# Substitutions in a nanobody against an LprI family protein

The target was a lysozyme inhibitor of the LprI family, from Acinetobacter baumannii.

Target sequence: MNECYKKEVQKSDKKIMQVYTNYKNTLSANEQKNLLEVQRSWISYKMKQCNFEVASYGTIAGQLHAQCMINMNNRRINELKYMQDCGLESSSNFCMNYRPA

Starting nanobody (the binder), numbered sequentially along the chain: QVQLVESGGGLVQAGGSLRLSCAASGFTFDTAYFWWYRQAPGKEREWVAAILGSGGTTWYADSVKGRFTISRDNAKNTVYLQMNSLKPEDTAVYYCNVIAIGLGGLAGDYWGQGTQVTVSA

Modelled complex:
Amino acid sequence: MNECYKKEVQKSDKKIMQVYTNYKNTLSANEQKNLLEVQRSWISYKMKQCNFEVASYGTIAGQLHAQCMINMNNRRINELKYMQDCGLESSSNFCMNYRPA
Amino acid sequence: QVQLVESGGGLVQAGGSLRLSCAASGFTFDTAYFWWYRQAPGKEREWVAAILGSGGTTWYADSVKGRFTISRDNAKNTVYLQMNSLKPEDTAVYYCNVIAIGLGGLAGDYWGQGTQVTVSA
């Protein structure tokens, strides 16, 4: 029933962790520690948010939960890529403060 | 009521292997995100490995990549850390950590008490 979405969640989790690692590797040791804490907090937020969104659903809650997790991963991937690209540019334009919506 | 219990630590010679276990209860195991950390005497706790979601995605610190393997057994509610080619630098207390939603619906960051691994030259 949810086997297709289970595979897609696994693929999505692999992708976000690769994107996270790519960004992490551009940072100093202290920045890497801080980024890990940020990412762990984001994972906790994601789990709370997706649990909240599907709390009232019955037999389709598993499919909806998987879709929520994938959607949140996709948005976070974009944020992580943006932050990495921002670190490669000049700091003169407040790059981090103008991240994509 | 979330509980994490590590086991499998001990004394081993360099080049040897150990398998750590983290038995988990009090939360929905299948969707939890498990982490292994370690802390050597006089050092900050450092991340070692992670297994995300339902068992397919694994992640390792550079210092252990290729030597350590994290896995999970959903039927036994247990996460494992297989440590091969151990070095004296791997000597530490190893902690299991989980980001999970407890059975009461509250998300949390939970830690075990740790298991000592000592690698002799």

Every structure and binding effect here came from prediction, so each is presumably a reasonable guess, and none was measured.

1. L52→D + T57→S + I101→F, predicted call: much worse than the parent, the starting nanobody. In the parent, L52 had rested on target M17, T57 on target D13 and K14, and I101 on target M47 and N51. The mutant could not be placed reliably, so its contacts were unknown. Replacing leucine with a charge beside methionine may have been costly.

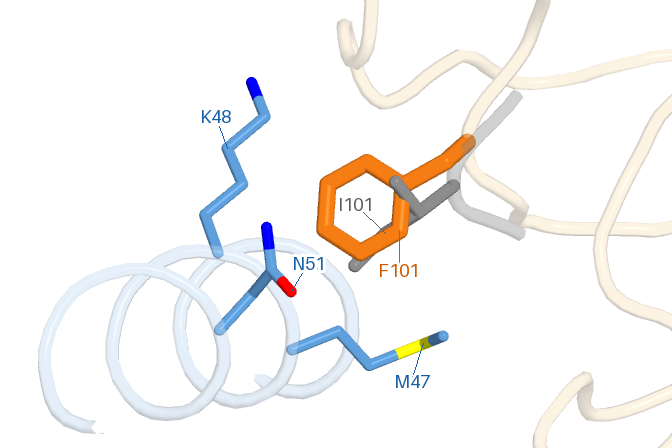
I101→F overlaid on the parent's pose near target M47, K48 and N51, with the old side chain gray, the new one orange and target residues blue. Throughout, dashed lines are the polar contacts of just the one model drawn; the description keeps to bonds found in a majority of the models.

2. The interaction made by the S54→Y + T57→I mutant was predicted to gain strength over the parent. In CDR2, serine had only grazed target K6 and Q10, whereas tyrosine lay against K6 and V9. Isoleucine kept threonine's contacts with target D13 and K14 and added Q10, while the binder's G53 backbone hydrogen-bonded to target D13. The larger side chains probably covered more of this helix. This mutant became the parent.

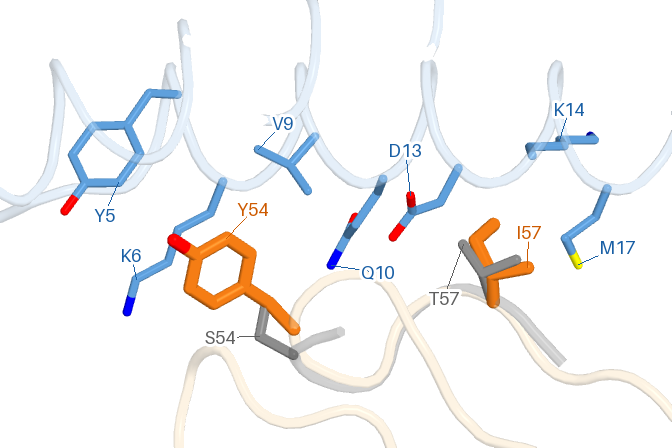
S54→Y and T57→I beside target K6, V9, Q10, D13 and K14.

3. Summary for G56→S + A107→W: a predicted setback. Serine skimmed target Q10 as glycine had, and tryptophan met target K48 as alanine had, so the added bulk found no new partner. The binder also lost its salt bridge from D30 to target K6 and its hydrogen bond from G53 to target D13. The parent was kept.

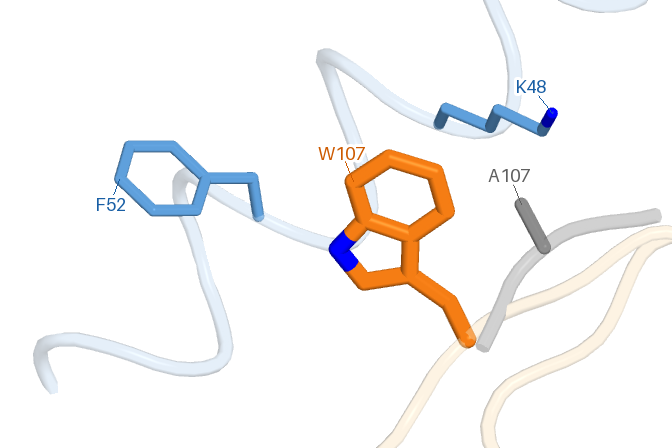
A107→W near target K48 and F52.

4. With Y54→V + N97→G + D109→R included, the binder was expected to underperform the parent badly. Y54 had covered target K6 and V9, while N97 had hydrogen-bonded to target R40 and D109 had formed a salt bridge with it. No dependable binding position emerged. Putting arginine opposite arginine was one plausible cause, alongside the loss of the ring.

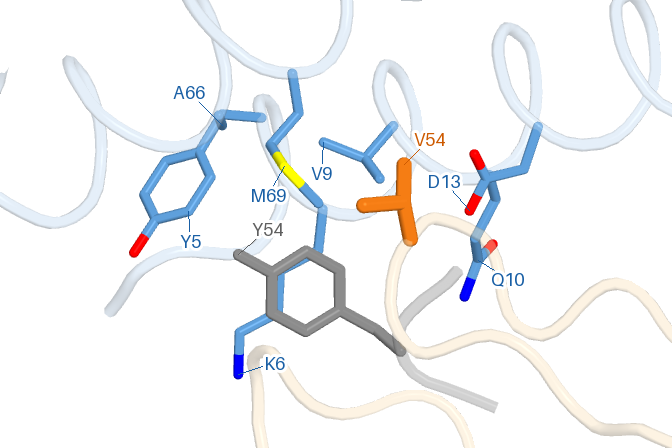
Y54→V overlaid on the parent's pose near target K6, V9 and Q10.

5. G56→A + I101→T, predicted call: no real difference. Alanine made firmer contact with target Q10, and position 101 traded target N51 for H65. The binder's A100 backbone gained a hydrogen bond to target N51, and its L103 reached target A61 and H65. These additions brought no clear net benefit, and the parent stayed.

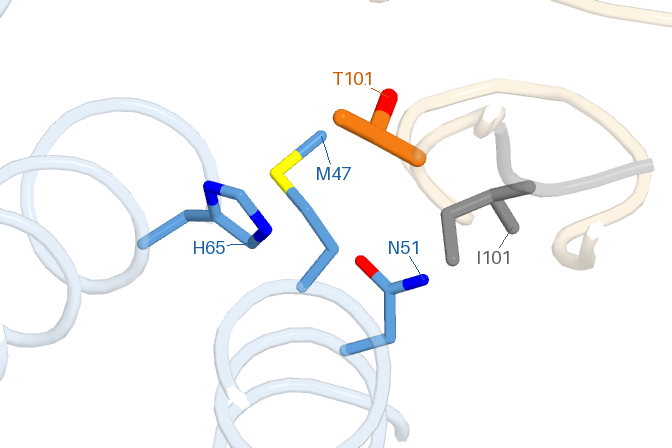
I101→T near target M47, N51 and H65, with the parent overlaid on the mutant's pose.

6. The I99→L + I101→G + G102→P mutant was modelled as binding more strongly than the parent. In CDR3, position 99 moved from target I43 and S44 to S44 and M47. Glycine gave up isoleucine's firm contact with target N51, but the binder's A100 backbone hydrogen-bonded there. Proline met target H65, where glycine had found no lasting partner. A flexible residue beside a rigid one may have reshaped the loop favorably. All three substitutions were carried forward.

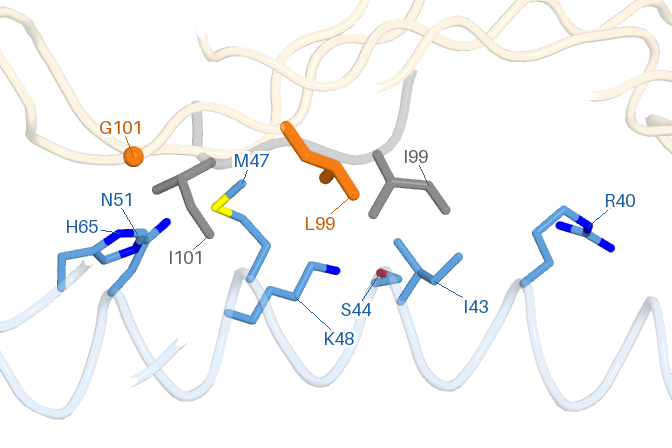
I99→L and I101→G among target I43, S44, M47, N51 and H65.

7. Summary for Y54→L + L99→F: a large predicted setback. In the new parent, Y54 had hydrogen-bonded to target E3 and leaned on K6, K7 and Q10, while L99 had fitted against target S44 and M47. The mutant's placement was too uncertain to interpret. Leucine could not supply tyrosine's hydroxyl, and phenylalanine may have been too bulky at 99.

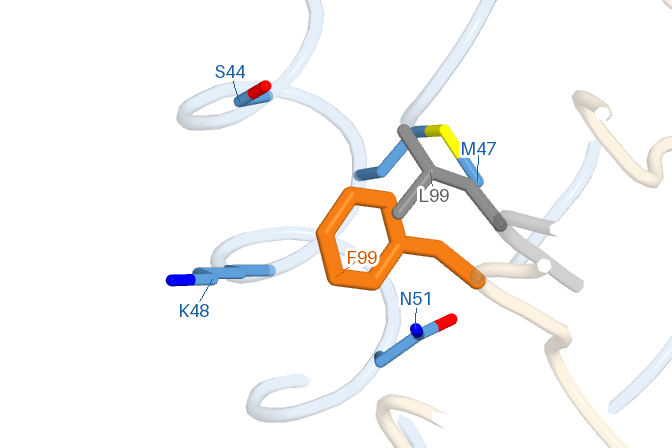
L99→F near target S44, M47, K48 and N51.

8. As long as it carried Y33→F + D109→E, the binder was expected to fall far behind the parent. In CDR1, phenylalanine preserved the contacts with target I43, K46, M47 and M69 but lost tyrosine's hydrogen bonds to D13 and K46. Glutamate retained the salt bridge that D109 now made with target K48. The missing hydroxyl was therefore the likelier cause, although it was not tested alone.

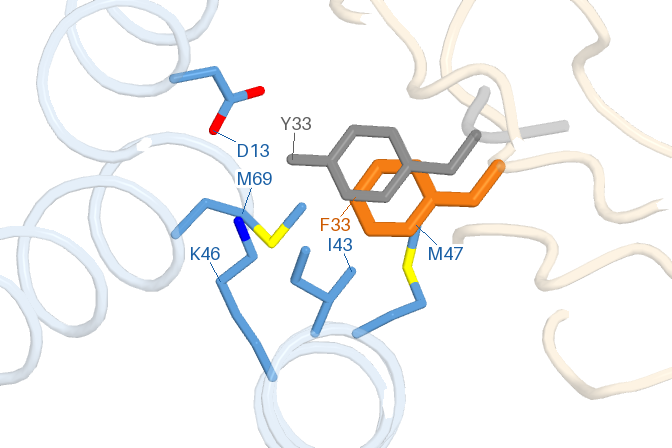
Y33→F among target D13, I43, K46, M47 and M69.

9. L99→S + A107→S, predicted call: much worse. L99 had lain against target S44 and M47, and A107 against target N51. The model settled on no trustworthy arrangement for the mutant. Small polar serine was probably a poor replacement for leucine beside methionine, though position 107 could also have contributed.

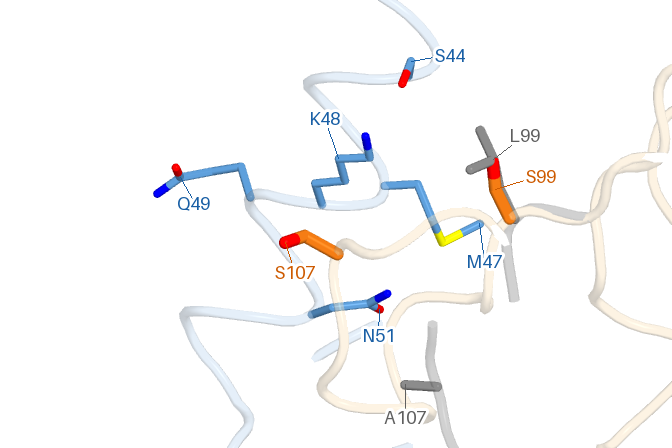
L99→S and A107→S overlaid on the parent's pose near target S44, M47, K48 and N51.

10. The interaction made by the T31→Y + W59→V mutant was predicted to weaken sharply. Threonine had touched target K6, while tyrosine reached V9, M47 and M69 and hydrogen-bonded to D13. In CDR2, however, W59 had spanned target M17, Y20, L36, Q39, R40 and I43, and valine merely brushed M17 and L36. Uncovering that broad, largely hydrophobic patch probably outweighed any gain.

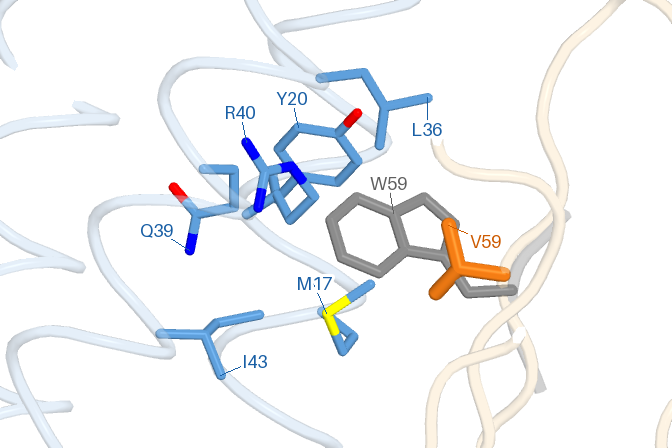
W59→V facing target M17, Y20, L36, Q39, R40 and I43.

11. Summary for Y54→S + P102→G: a major predicted setback. Serine hydrogen-bonded to target Q10 but gave up tyrosine's contacts with E3, K6 and K7. Glycine exchanged proline's contact with target H65 for a backbone hydrogen bond to N51. The new polar links apparently did not make up for the two lost rings.

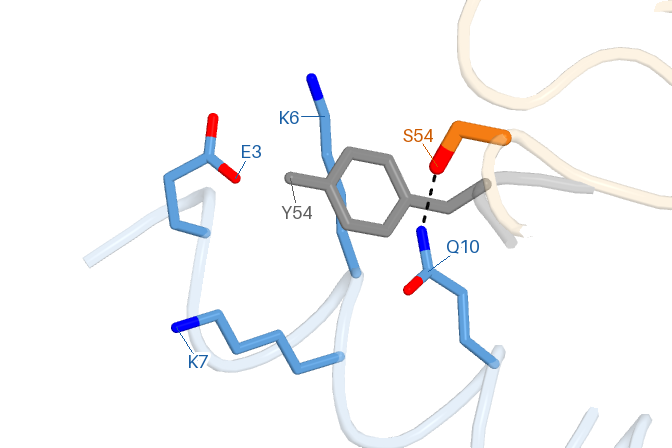
Y54→S near target E3, K6, K7 and Q10.

12. With W59→V + L103→E, the binder was expected to trail the parent by a wide margin. Of tryptophan's target partners, valine held only M17. Glutamate hydrogen-bonded to target Y5 in place of leucine's contacts with M1 and G62. A second steep drop with V59, in different company, suggested that this patch needed a large side chain.

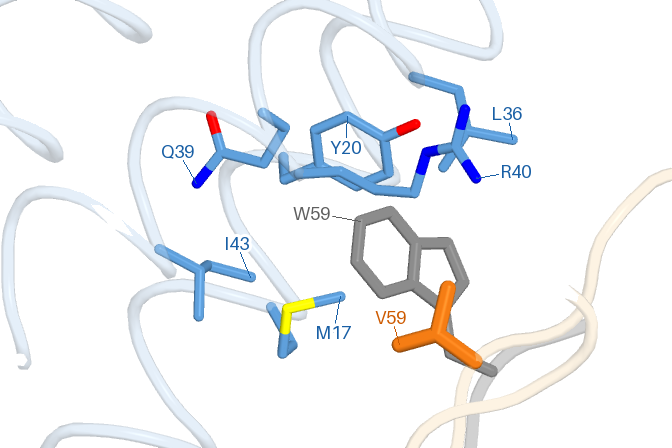
W59→V opposite target M17, Y20, L36, Q39, R40 and I43.

13. D30→T + D109→N, predicted call: worse. The binder's aspartates had formed salt bridges with target K6 and K48, respectively, and both links disappeared. Threonine found no stable partner, while asparagine hydrogen-bonded to target R40 as the binder shifted position. The acids had probably helped to anchor it on this lysine-rich surface.

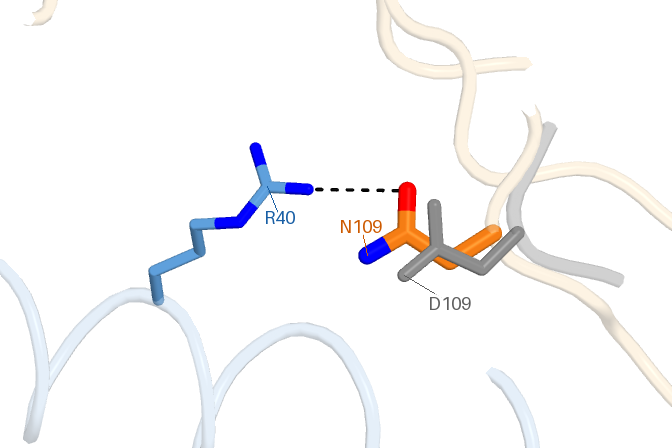
D109→N near target R40, with the parent overlaid on the mutant's pose.

14. The G55→A + P102→R mutant was modelled as binding far more weakly than the parent. Alanine touched target K14, where glycine had only skimmed Q10. Arginine lost proline's contact with target H65 without finding another, and the binder's Y54 came away from target K6 and K7. Either substitution could have disturbed the shape of its loop.

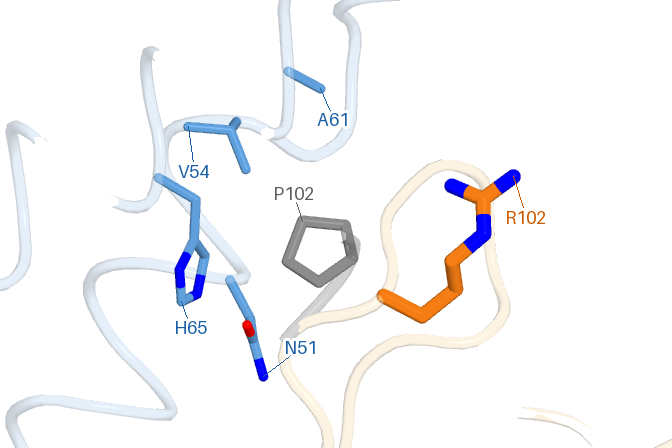
P102→R near target N51, V54, A61 and H65.

15. Summary for Y54→Q + G55→N: a predicted step backward. Glutamine hydrogen-bonded to target Q10 but lost tyrosine's hold on E3, K6 and K7. Asparagine, like glycine, hardly reached target Q10. As with serine at 54, a hydrogen bond seemed a poor exchange for the aromatic surface.

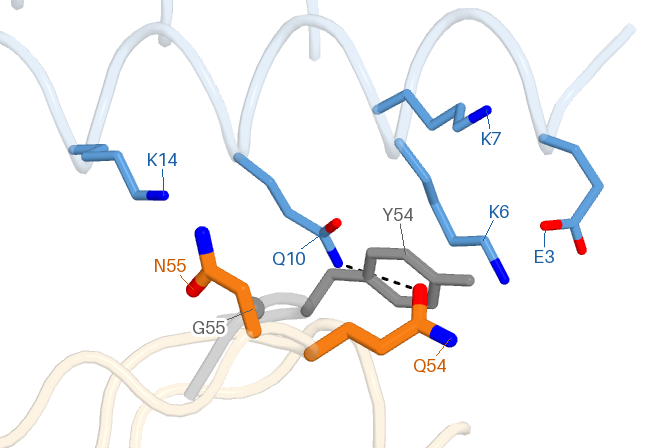
Y54→Q and G55→N near target E3, K6, K7, Q10 and K14.

16. With T28→D + T31→Y included, the binder was predicted to outbind the parent. T28 had made no persistent contact, whereas aspartate formed a salt bridge with target K6. Tyrosine extended position 31 from target K6 alone to Y5, V9 and H65 as well, hydrogen-bonding to H65. These gains apparently outweighed a close approach of like charges, the binder's D30 and target E3. The result also pointed toward valine as the liability in mutant 10. This mutant became the parent.

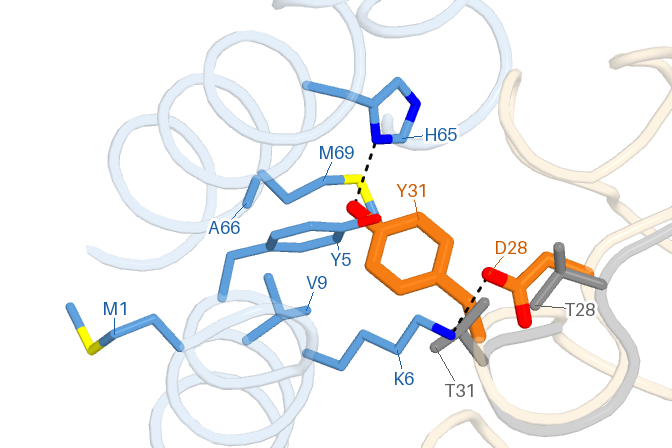
T28→D and T31→Y beside target Y5, K6, V9 and H65.

17. Y31→K + Y33→D, predicted call: much worse. Lysine touched target G62 and H65 but abandoned Y5, K6 and V9. Aspartate only grazed target I43 and M47, losing tyrosine's hydrogen bonds to D13 and K46, and the binder's D28 lost its salt bridge. Charged side chains seemed ill suited to these largely nonpolar sites.

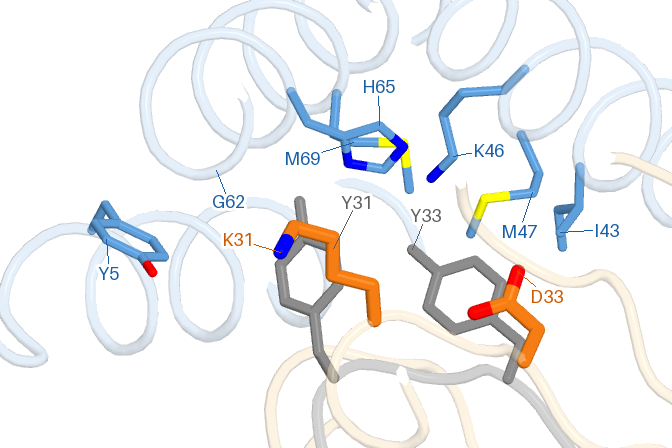
Y31→K and Y33→D among target Y5, I43, K46, M47, H65 and M69.

18. The interaction made by the G53→T + Y54→H + D109→G mutant was predicted to lose strength against the parent. Threonine added a hydrogen bond to target D13, where glycine had only brushed Q10. Histidine kept target Q10 but lost K6 and K7, and glycine at 109 gave up the salt bridge to target K48. The binder's P102 and L103 also lost contacts. The new bond evidently did not compensate.

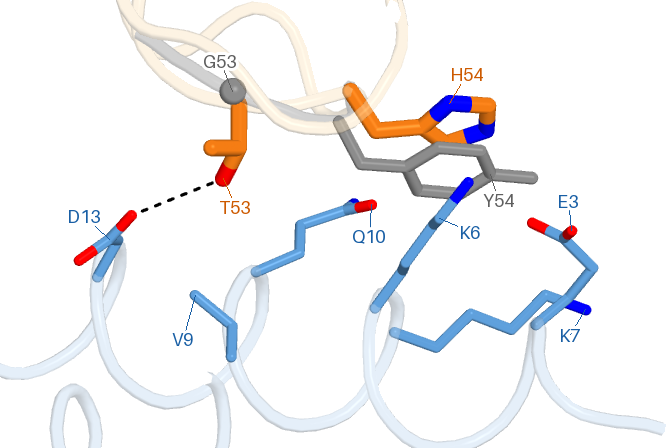
G53→T and Y54→H near target K6, K7, Q10 and D13.

19. Summary for Y31→T + Y33→L: a severe predicted setback. Threonine left the target's Y5, K6, V9 and H65 and scarcely met M47. Leucine retained only target M47, with none of tyrosine's hydrogen bonds, and the binder's D28 parted from target K6. Together with mutant 8, this suggested that hydrophobicity alone was insufficient at 33.

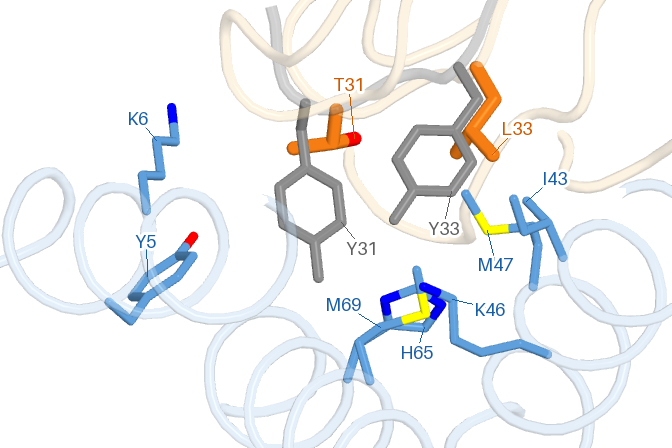
Y31→T and Y33→L among target Y5, K6, I43, K46, M47, H65 and M69.

The best design overall was mutant 16, carrying T28→D + T31→Y + S54→Y + T57→I + I99→L + I101→G + G102→P. It was predicted to bind far better than the starting nanobody, with a confidently modelled interface.

Final sequence: QVQLVESGGGLVQAGGSLRLSCAASGFDFDYAYFWWYRQAPGKEREWVAAILGYGGITWYADSVKGRFTISRDNAKNTVYLQMNSLKPEDTAVYYCNVLAGPLGGLAGDYWGQGTQVTVSA

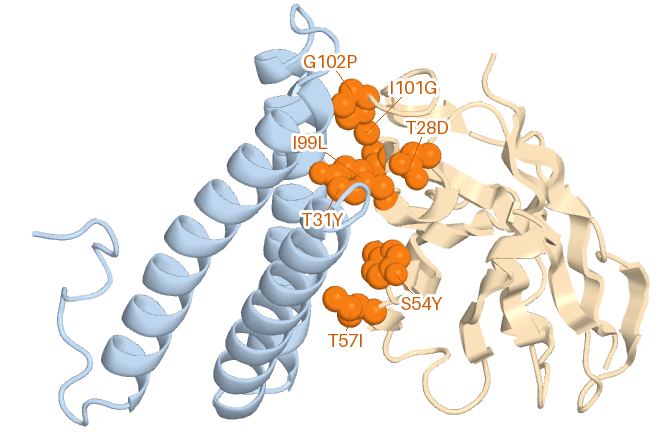
The final complex, with the target pale blue, the binder pale orange and side chains that differ from the start as orange spheres.

The predictions favored large aromatic side chains across the target's helices. The binder's W59 covered the patch around target M17, Y20 and I43. Its Y33 lay on target I43, M47 and M69 while hydrogen-bonding to D13 and K46. Its Y31 fitted against target Y5, V9 and H65, and its Y54 against target K6, K7 and Q10.

Around these, the predictions favored compact nonpolar residues: I57 on target Q10, D13 and K14, L99 on target S44 and M47, and P102, following G101, on target V54 and H65. Acids at binder positions 28 and 109 complemented target K6 and K48.

The changes to avoid, by these predictions, were shrinking the aromatics, removing the Y33 hydroxyl, replacing L99 or P102, and neutralizing or reversing the charge at 109. Extra hydrogen bonds did not rescue mutants that gave up broad contact. Because every mutant combined substitutions, each position's role remained an inference.